User: The target is a DUF427-domain-containing protein from Dothideomycetes.

Target sequence: MPIATALVNGHIVASTTTPETVDGNLYFPPSSLTKSYFTPTDTKTHCPYKGDASYYTITTNNTEVKDAAWYYPEPRAGFEKIKGYVAFYKGKAGVEVKNE

Starting minibinder sequence: QSLVEQYENELDLIDHQKNDTLGMMAKAVRLYNKLRSQGGKYGKGYEPQLRQLIATYYGLLRYYYQLERERRDVLRRLRRERRRERRRRRRRRR

Predicted complex (target, then binder):
Amino acid sequence: MPIATALVNGHIVASTTTPETVDGNLYFPPSSLTKSYFTPTDTKTHCPYKGDASYYTITTNNTEVKDAAWYYPEPRAGFEKIKGYVAFYKGKAGVEVKNE
Amino acid sequence: QSLVEQYENELDLIDHQKNDTLGMMAKAVRLYNKLRSQGGKYGKGYEPQLRQLIATYYGLLRYYYQLERERRDVLRRLRRERRRERRRRRRRRR
């Protein structure tokens, strides 16, 4: 049974056996987050098909990765399964996502 | 914090949006090909869905080019601010 795991600077910040996969990204249920690492930001981006994304900065041992994770609080039709689910920006240094 | 750091983060966000857009475009192509093959030579019975997938693909492509333009603008601003920071550091040497 594979376990989806998100790590930031070597710290496990999310872990689940029930991720959703959308367009090549693993989306983690909100219940799978170690929430103390996460701080919401005012950053917003807009996808014309998924809707407006909101972001978290992730802080581990006083090191932060700004806007390292995103979620869709009110996704557009067709994307209801990832409402509130969190994906991680693998392109940022220190951010790793695996499903093993 | 600094304007350099802000612009660097904006570039990262734009690159994230571009990558997500490319993923959706790839999915649209896969679905188009799958649905067309199920409907025979002309995609019989799926014509509205096929038209919608084409419209989706080109809407995403238009958005991708918008992101490219925004990226070039942010990069220009970043380069300008890096030059300003270098000048400020030189002024403080004695």

Model: All structures and binding effects discussed here are model predictions, not experimental findings.

User: In the binder's first helix, D12 lies against target Y89 and K92, with a backbone hydrogen bond to Y89, and Q17 touches target T45. How do D12P and Q17N affect the thermodynamic favourability of binding?

Model: It is predicted to drop sharply, so the starting sequence remains the working design. The mutant has no reliable placement on the target. Proline may disrupt the helix, but its effect cannot be separated from that of Q17N.

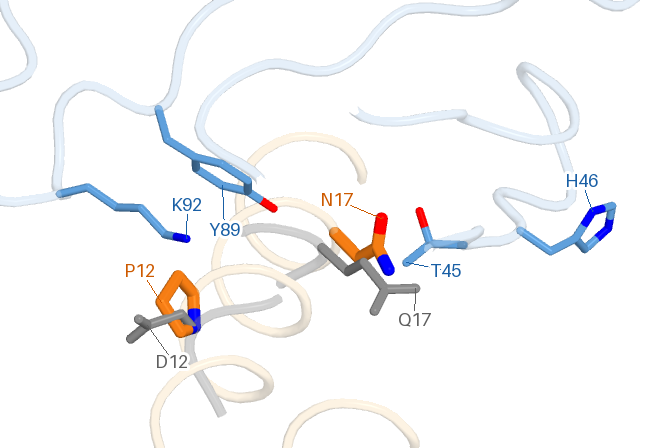
D12P and Q17N near target T45, Y89 and K92, with old side chains gray, new ones orange and target residues blue. In every panel, a dashed line is a polar contact in that particular model; the text counts only contacts that most of the models share.

User: Binder N9 hydrogen-bonds to target D67 and K92. Y63, in the second helix, bonds to the backbone of target H46 and touches target P48. What do N9D and Y63R mean for engagement?

Model: Probably much weaker engagement, with no dependable binding geometry. Aspartate might repel target D67, and arginine might be a poor replacement for an aromatic ring against proline.

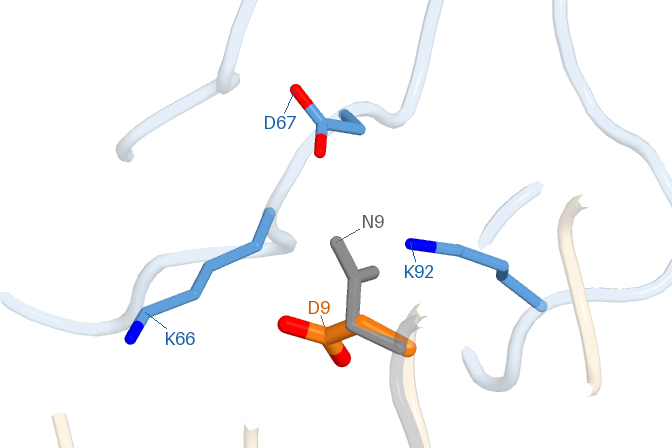
N9D, overlaid on the earlier design's pose, near target K66, D67 and K92.

User: Binder Q17 touches target T45, and binder L60 rests on target Y49. Do Q17E and L60V strengthen or weaken the complex?

Model: They greatly weaken the modelled complex, leaving its arrangement uncertain. Valine is shorter and less suited to helices than leucine, which may contribute.

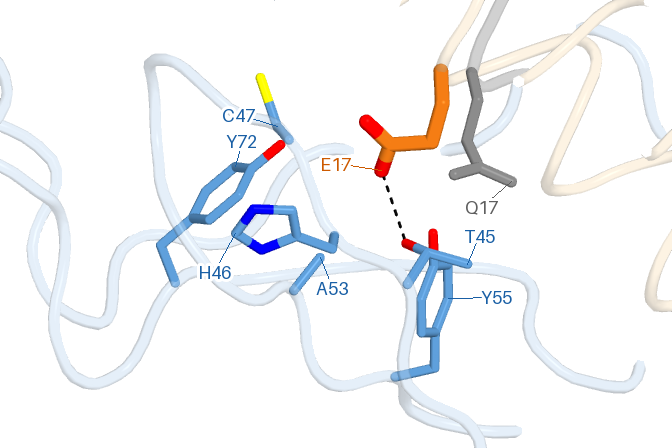
Q17E beside target T45, H46 and Y55.

User: Does a Q17H and Y63F mutant, altering the contacts with target T45, H46 and P48, gain or lose affinity?

Model: It loses much of its predicted affinity and cannot be placed reliably. Phenylalanine lacks the hydroxyl that presumably bonds to the target backbone, though histidine could also be responsible.

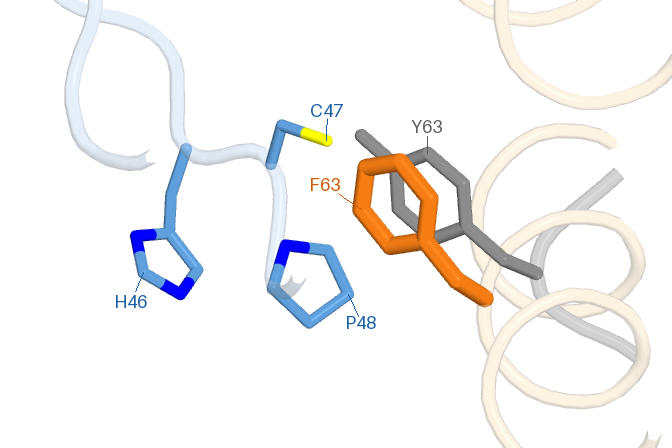
Y63F beside target H46, C47 and P48.

User: In the first helix, H16 lies against target W70 and Y89, while G23 grazes target D23. How do H16R and G23A affect the favourability of binding?

Model: It rises greatly in the predictions, and both enter the working design. R16 keeps the aromatic contacts and adds a hydrogen bond to target Y55, while A23 settles against target D23. Binder Q17 gains a bond to the target H46 backbone, and binder T56 loses its bond to target Y49. Arginine's reach and alanine's helix preference may both help.

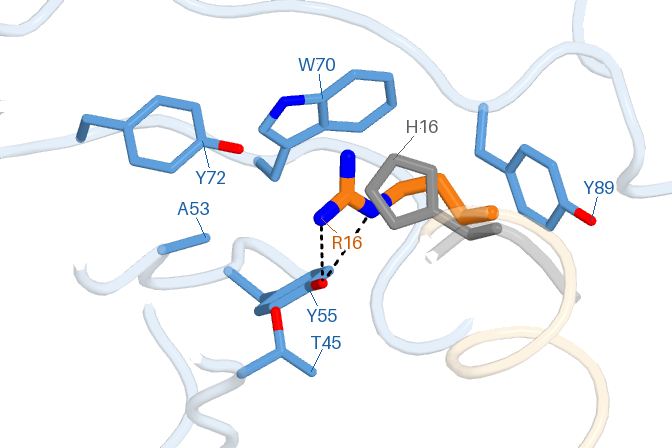
H16R among target Y55, W70 and Y89.

User: Binder Q17 now contacts target T45 and H46, and T56, in the second helix, just brushes target Y49. Predict the consequence of Q17E and T56I for engagement.

Model: Probably far weaker engagement than the working design. No trustworthy pose emerges. One possible cause is that glutamate cannot donate a hydrogen bond to the target backbone as glutamine can.

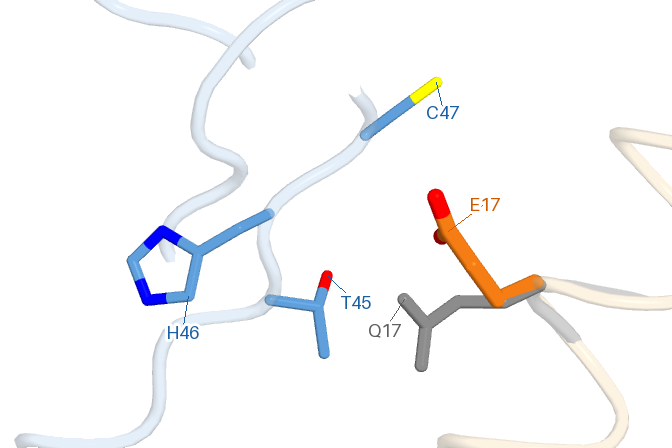
Q17E near target T45, H46 and C47.

User: Binder R16 contacts target Y55, W70 and Y89, and binder A23 touches target D23. Do R16M and A23V strengthen or weaken the complex?

Model: They are predicted to weaken it greatly. Both new residues touch the same partners, but the Y55 hydrogen bond disappears, as do contacts from binder D12, L13 and M24 to target K92, T43 and D23, respectively. The missing bond or valine's bulk may unsettle the helix.

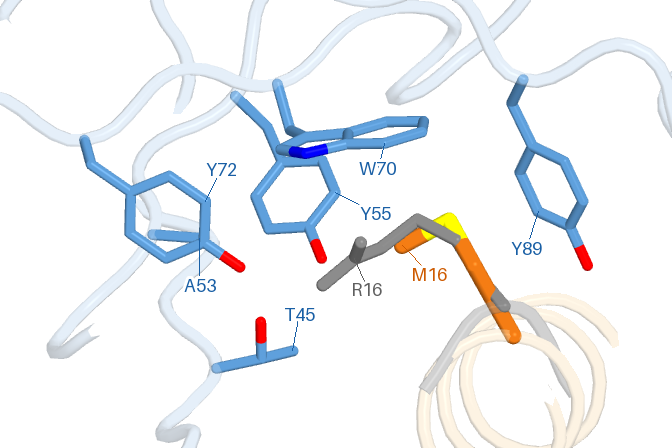
R16M among target Y55, W70 and Y89.

User: In the first helix, L13 touches target T43, T45 and Y55, and D20 forms a salt bridge with target K50 near the like-charged target D23. Do L13D and D20E bring a gain or loss of affinity?

Model: A large computed loss. D13 hydrogen-bonds to target T45, Y55 and Y89, while E20 keeps the salt bridge and bonds to target N25 and Y27. Binder N9 and Q17 lose contact with target K66 and T45, respectively. Stripping water from a charge at position 13 may cost more than the new bonds repay.

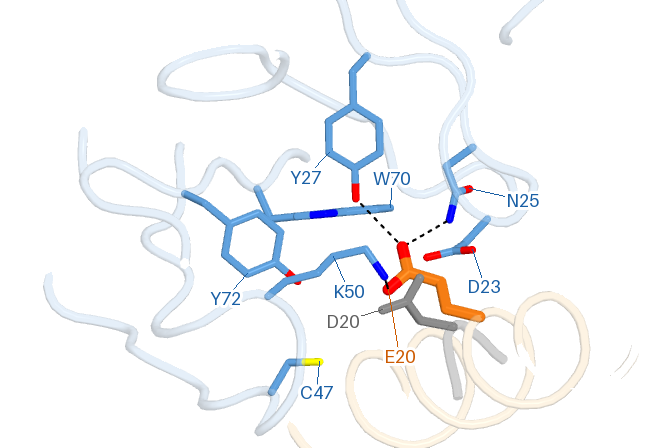
D20E near target D23, N25, Y27 and K50.

User: M24, in the first helix, touches target D23 and C47, and G59, in the second, scarcely reaches target Y49. How do M24S and G59M affect thermodynamic favourability?

Model: It goes up in the model, and both are carried forward. S24 hydrogen-bonds to target D23 and K50 and touches Y49. M59 covers target P48 and Y49, and binder Y63 now meets target C47. Serine plausibly suits its charged neighbours, while methionine fills space that glycine leaves empty.

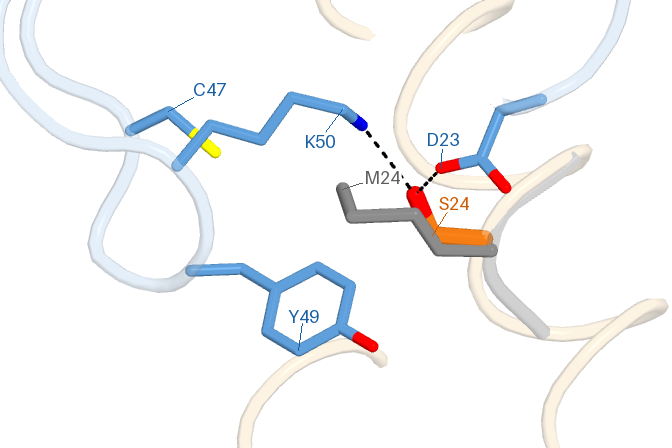
M24S beside target D23, Y49 and K50.

User: In this working design, Q17 touches target T45 and T56 rests on target Y49. What do Q17E and T56I do to engagement here?

Model: Probably little, so the working design stays. E17 adds a hydrogen bond to target T45, I56 keeps the Y49 contact, and binder Y63 leans on target H46. The previously damaging pair appears tolerable with S24 and M59 present, perhaps because they anchor the interface.

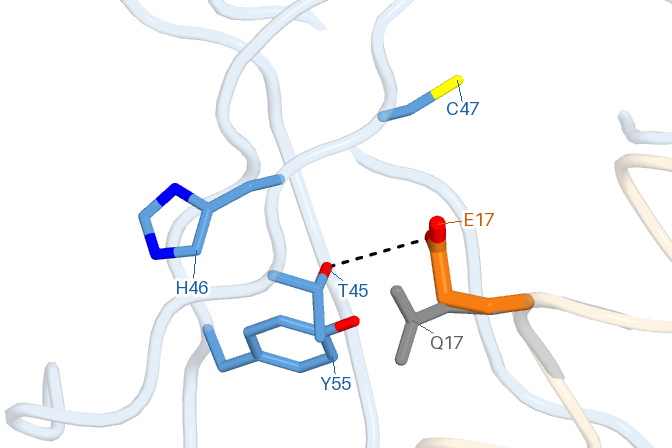
Q17E near target T45, H46 and Y55.

User: Binder L13 touches target T43 and Y55, and K27, further along that helix, skims target D23. Do L13I and K27R, combined with Q17E and T56I, strengthen or weaken the complex?

Model: They strengthen the predicted complex, and all four join the working design. I13 keeps leucine's contacts and adds target D67. R27 forms a salt bridge with target D23 and a hydrogen bond to Y49, despite the nearby positive target K50. E17 and I56 behave as in the previous mutant. Since that pair alone changes little, the gain likely involves I13, R27 or both.

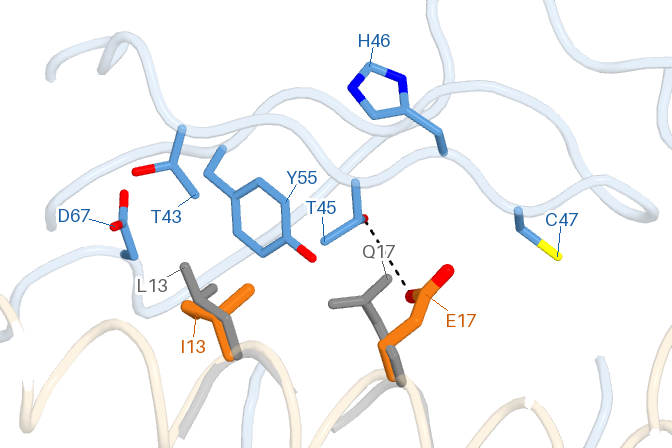
L13I and Q17E near target T43, T45, Y55 and D67.

User: Binder N9 bonds to target D67 and K92, and binder S24 to target D23 and K50. Does an N9K and S24N mutant gain or lose affinity?

Model: It is expected to lose a great deal, and its position is unresolved. Each original residue bridges an acid and a lysine. K9 may repel target K92, and N24 may not fit serine's bonding geometry.

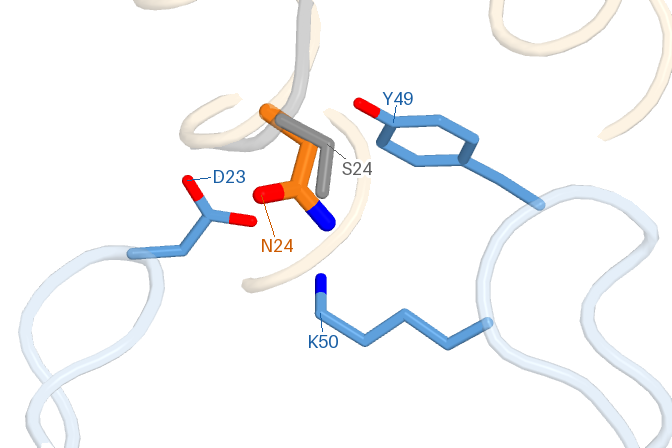
S24N, overlaid on the earlier design's pose, near target D23, Y49 and K50.

User: Binder R16 bonds to target Y55, and binder S24 to target D23 and K50. The binder's own Y42, in a loop, and P48, in the second helix, make no steady target contact. How do R16H, S24A, Y42S and P48A affect the favourability of binding?

Model: It is predicted to go down. H16 still touches target W70 and Y89, and A24 touches target Y49, but their hydrogen bonds are gone, as is binder Y63's bond to target H46. Those losses may explain the decline, though the other two substitutions could matter indirectly.

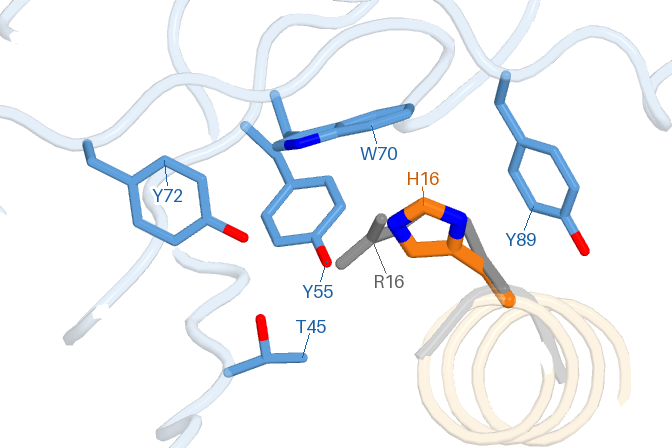
R16H among target Y55, W70 and Y89.

User: Binder D12 contacts target Y89 and K92, R16 the target's aromatic cluster, A23 target D23, and Y63 target H46 through P48. Predict engagement after D12F, R16V, A23E and Y63V.

Model: Probably far weaker, with no credible bound arrangement. The valines may be too short to keep the old contacts, and E23 would put a negative charge beside target D23.

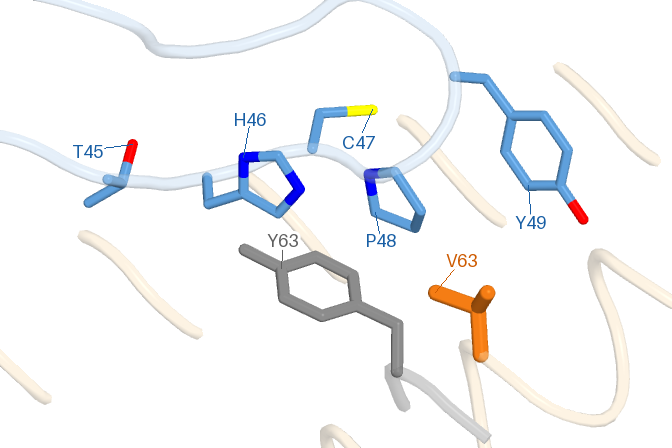
Y63V near target H46, C47 and P48.

User: Binder D20 bonds to target N25 and K50, and R27 to target D23 and Y49. Binder L60 and Y63 line the target's H46 to Y49 loop. Do D20E, R27N, L60Y and Y63Q strengthen or weaken the complex?

Model: They severely weaken it in the model, and the new contacts are uncertain. Losing arginine's salt bridge and reshaping the surface against that loop are both plausible causes.

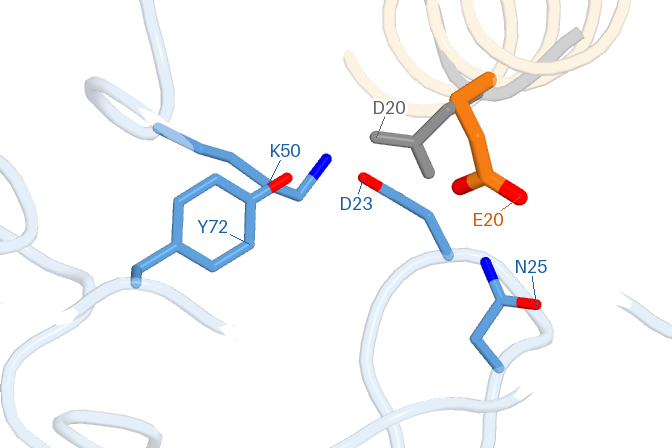
D20E, overlaid on the earlier design's pose, near target D23, N25 and K50.

User: Binder E17 bonds to target T45, while D20, R27 and L60 have the contacts just described. Does a mutant with E17Q, D20W, R27H and L60F gain or lose affinity?

Model: Its predicted affinity falls steeply, and no convincing pose is found. The likely loss of salt bridges to target K50 and D23 may contribute, as may crowding by the larger rings.

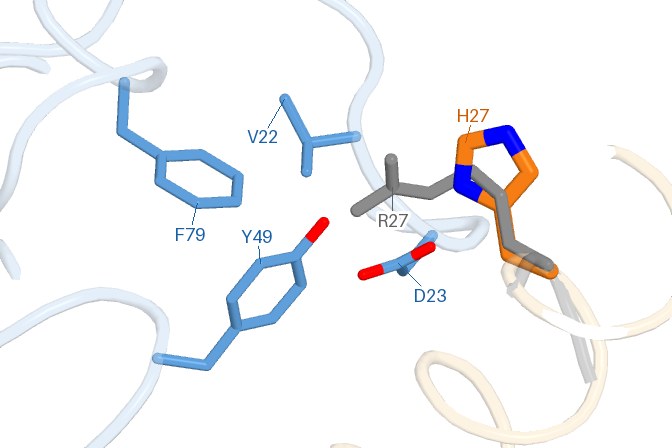
R27H, overlaid on the earlier design's pose, near target V22, D23, Y49 and F79.

User: Binder N9 bonds to target D67 and K92, I13 and R16 both meet target Y55, and L60 touches target Y49. How do N9W, I13K, R16Q and L60I affect thermodynamic favourability?

Model: Computed favourability drops sharply, leaving the working design unchanged. Without a reliable pose the cause is unclear, though lost hydrogen bonds and a charge at position 13 are candidates.

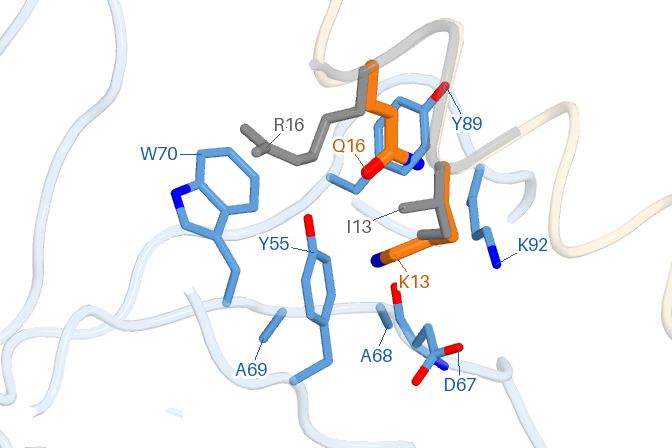
I13K and R16Q, overlaid on the earlier design's pose, near target Y55, D67, W70 and Y89.

User: Which design is best overall?

Model: The one carrying L13I, H16R, Q17E, G23A, M24S, K27R, T56I and G59M. It is predicted to bind far better than the start, with a confidently modelled interface.

Final sequence: QSLVEQYENELDIIDREKNDTLASMARAVRLYNKLRSQGGKYGKGYEPQLRQLIAIYYMLLRYYYQLERERRDVLRRLRRERRRERRRRRRRRR

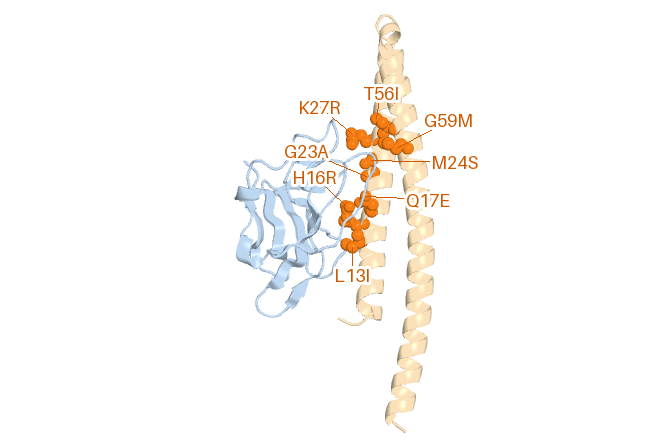
The final complex, with the target pale blue, the binder pale orange and side chains that differ from the start as orange spheres.

User: What does this target want from a binder?

Model: Along the binder's first helix, the predictions favour neutral, polar N9 between target D67 and K92, an aliphatic residue at 13 against target T43 and Y55, and R16 bonding to target Y55 while lying on W70 and Y89. Further along, binder D20 and R27 complement target K50 and D23, with a small alanine at 23 and a serine at 24 that bonds to both charges.

On the second helix, they favour hydrophobic M59 and L60 against target Y49, and Y63 against target P48, with a hydrogen bond to the H46 backbone. Binder E17 and I56 appear tolerated only in a suitable background.

The predictions argue against proline within the first helix, charges at 9 or 13, larger residues at 23, and replacing D20, L60 or Y63. These preferences are inferred from substitutions made in groups, and extra hydrogen bonds alone do not ensure better predicted binding.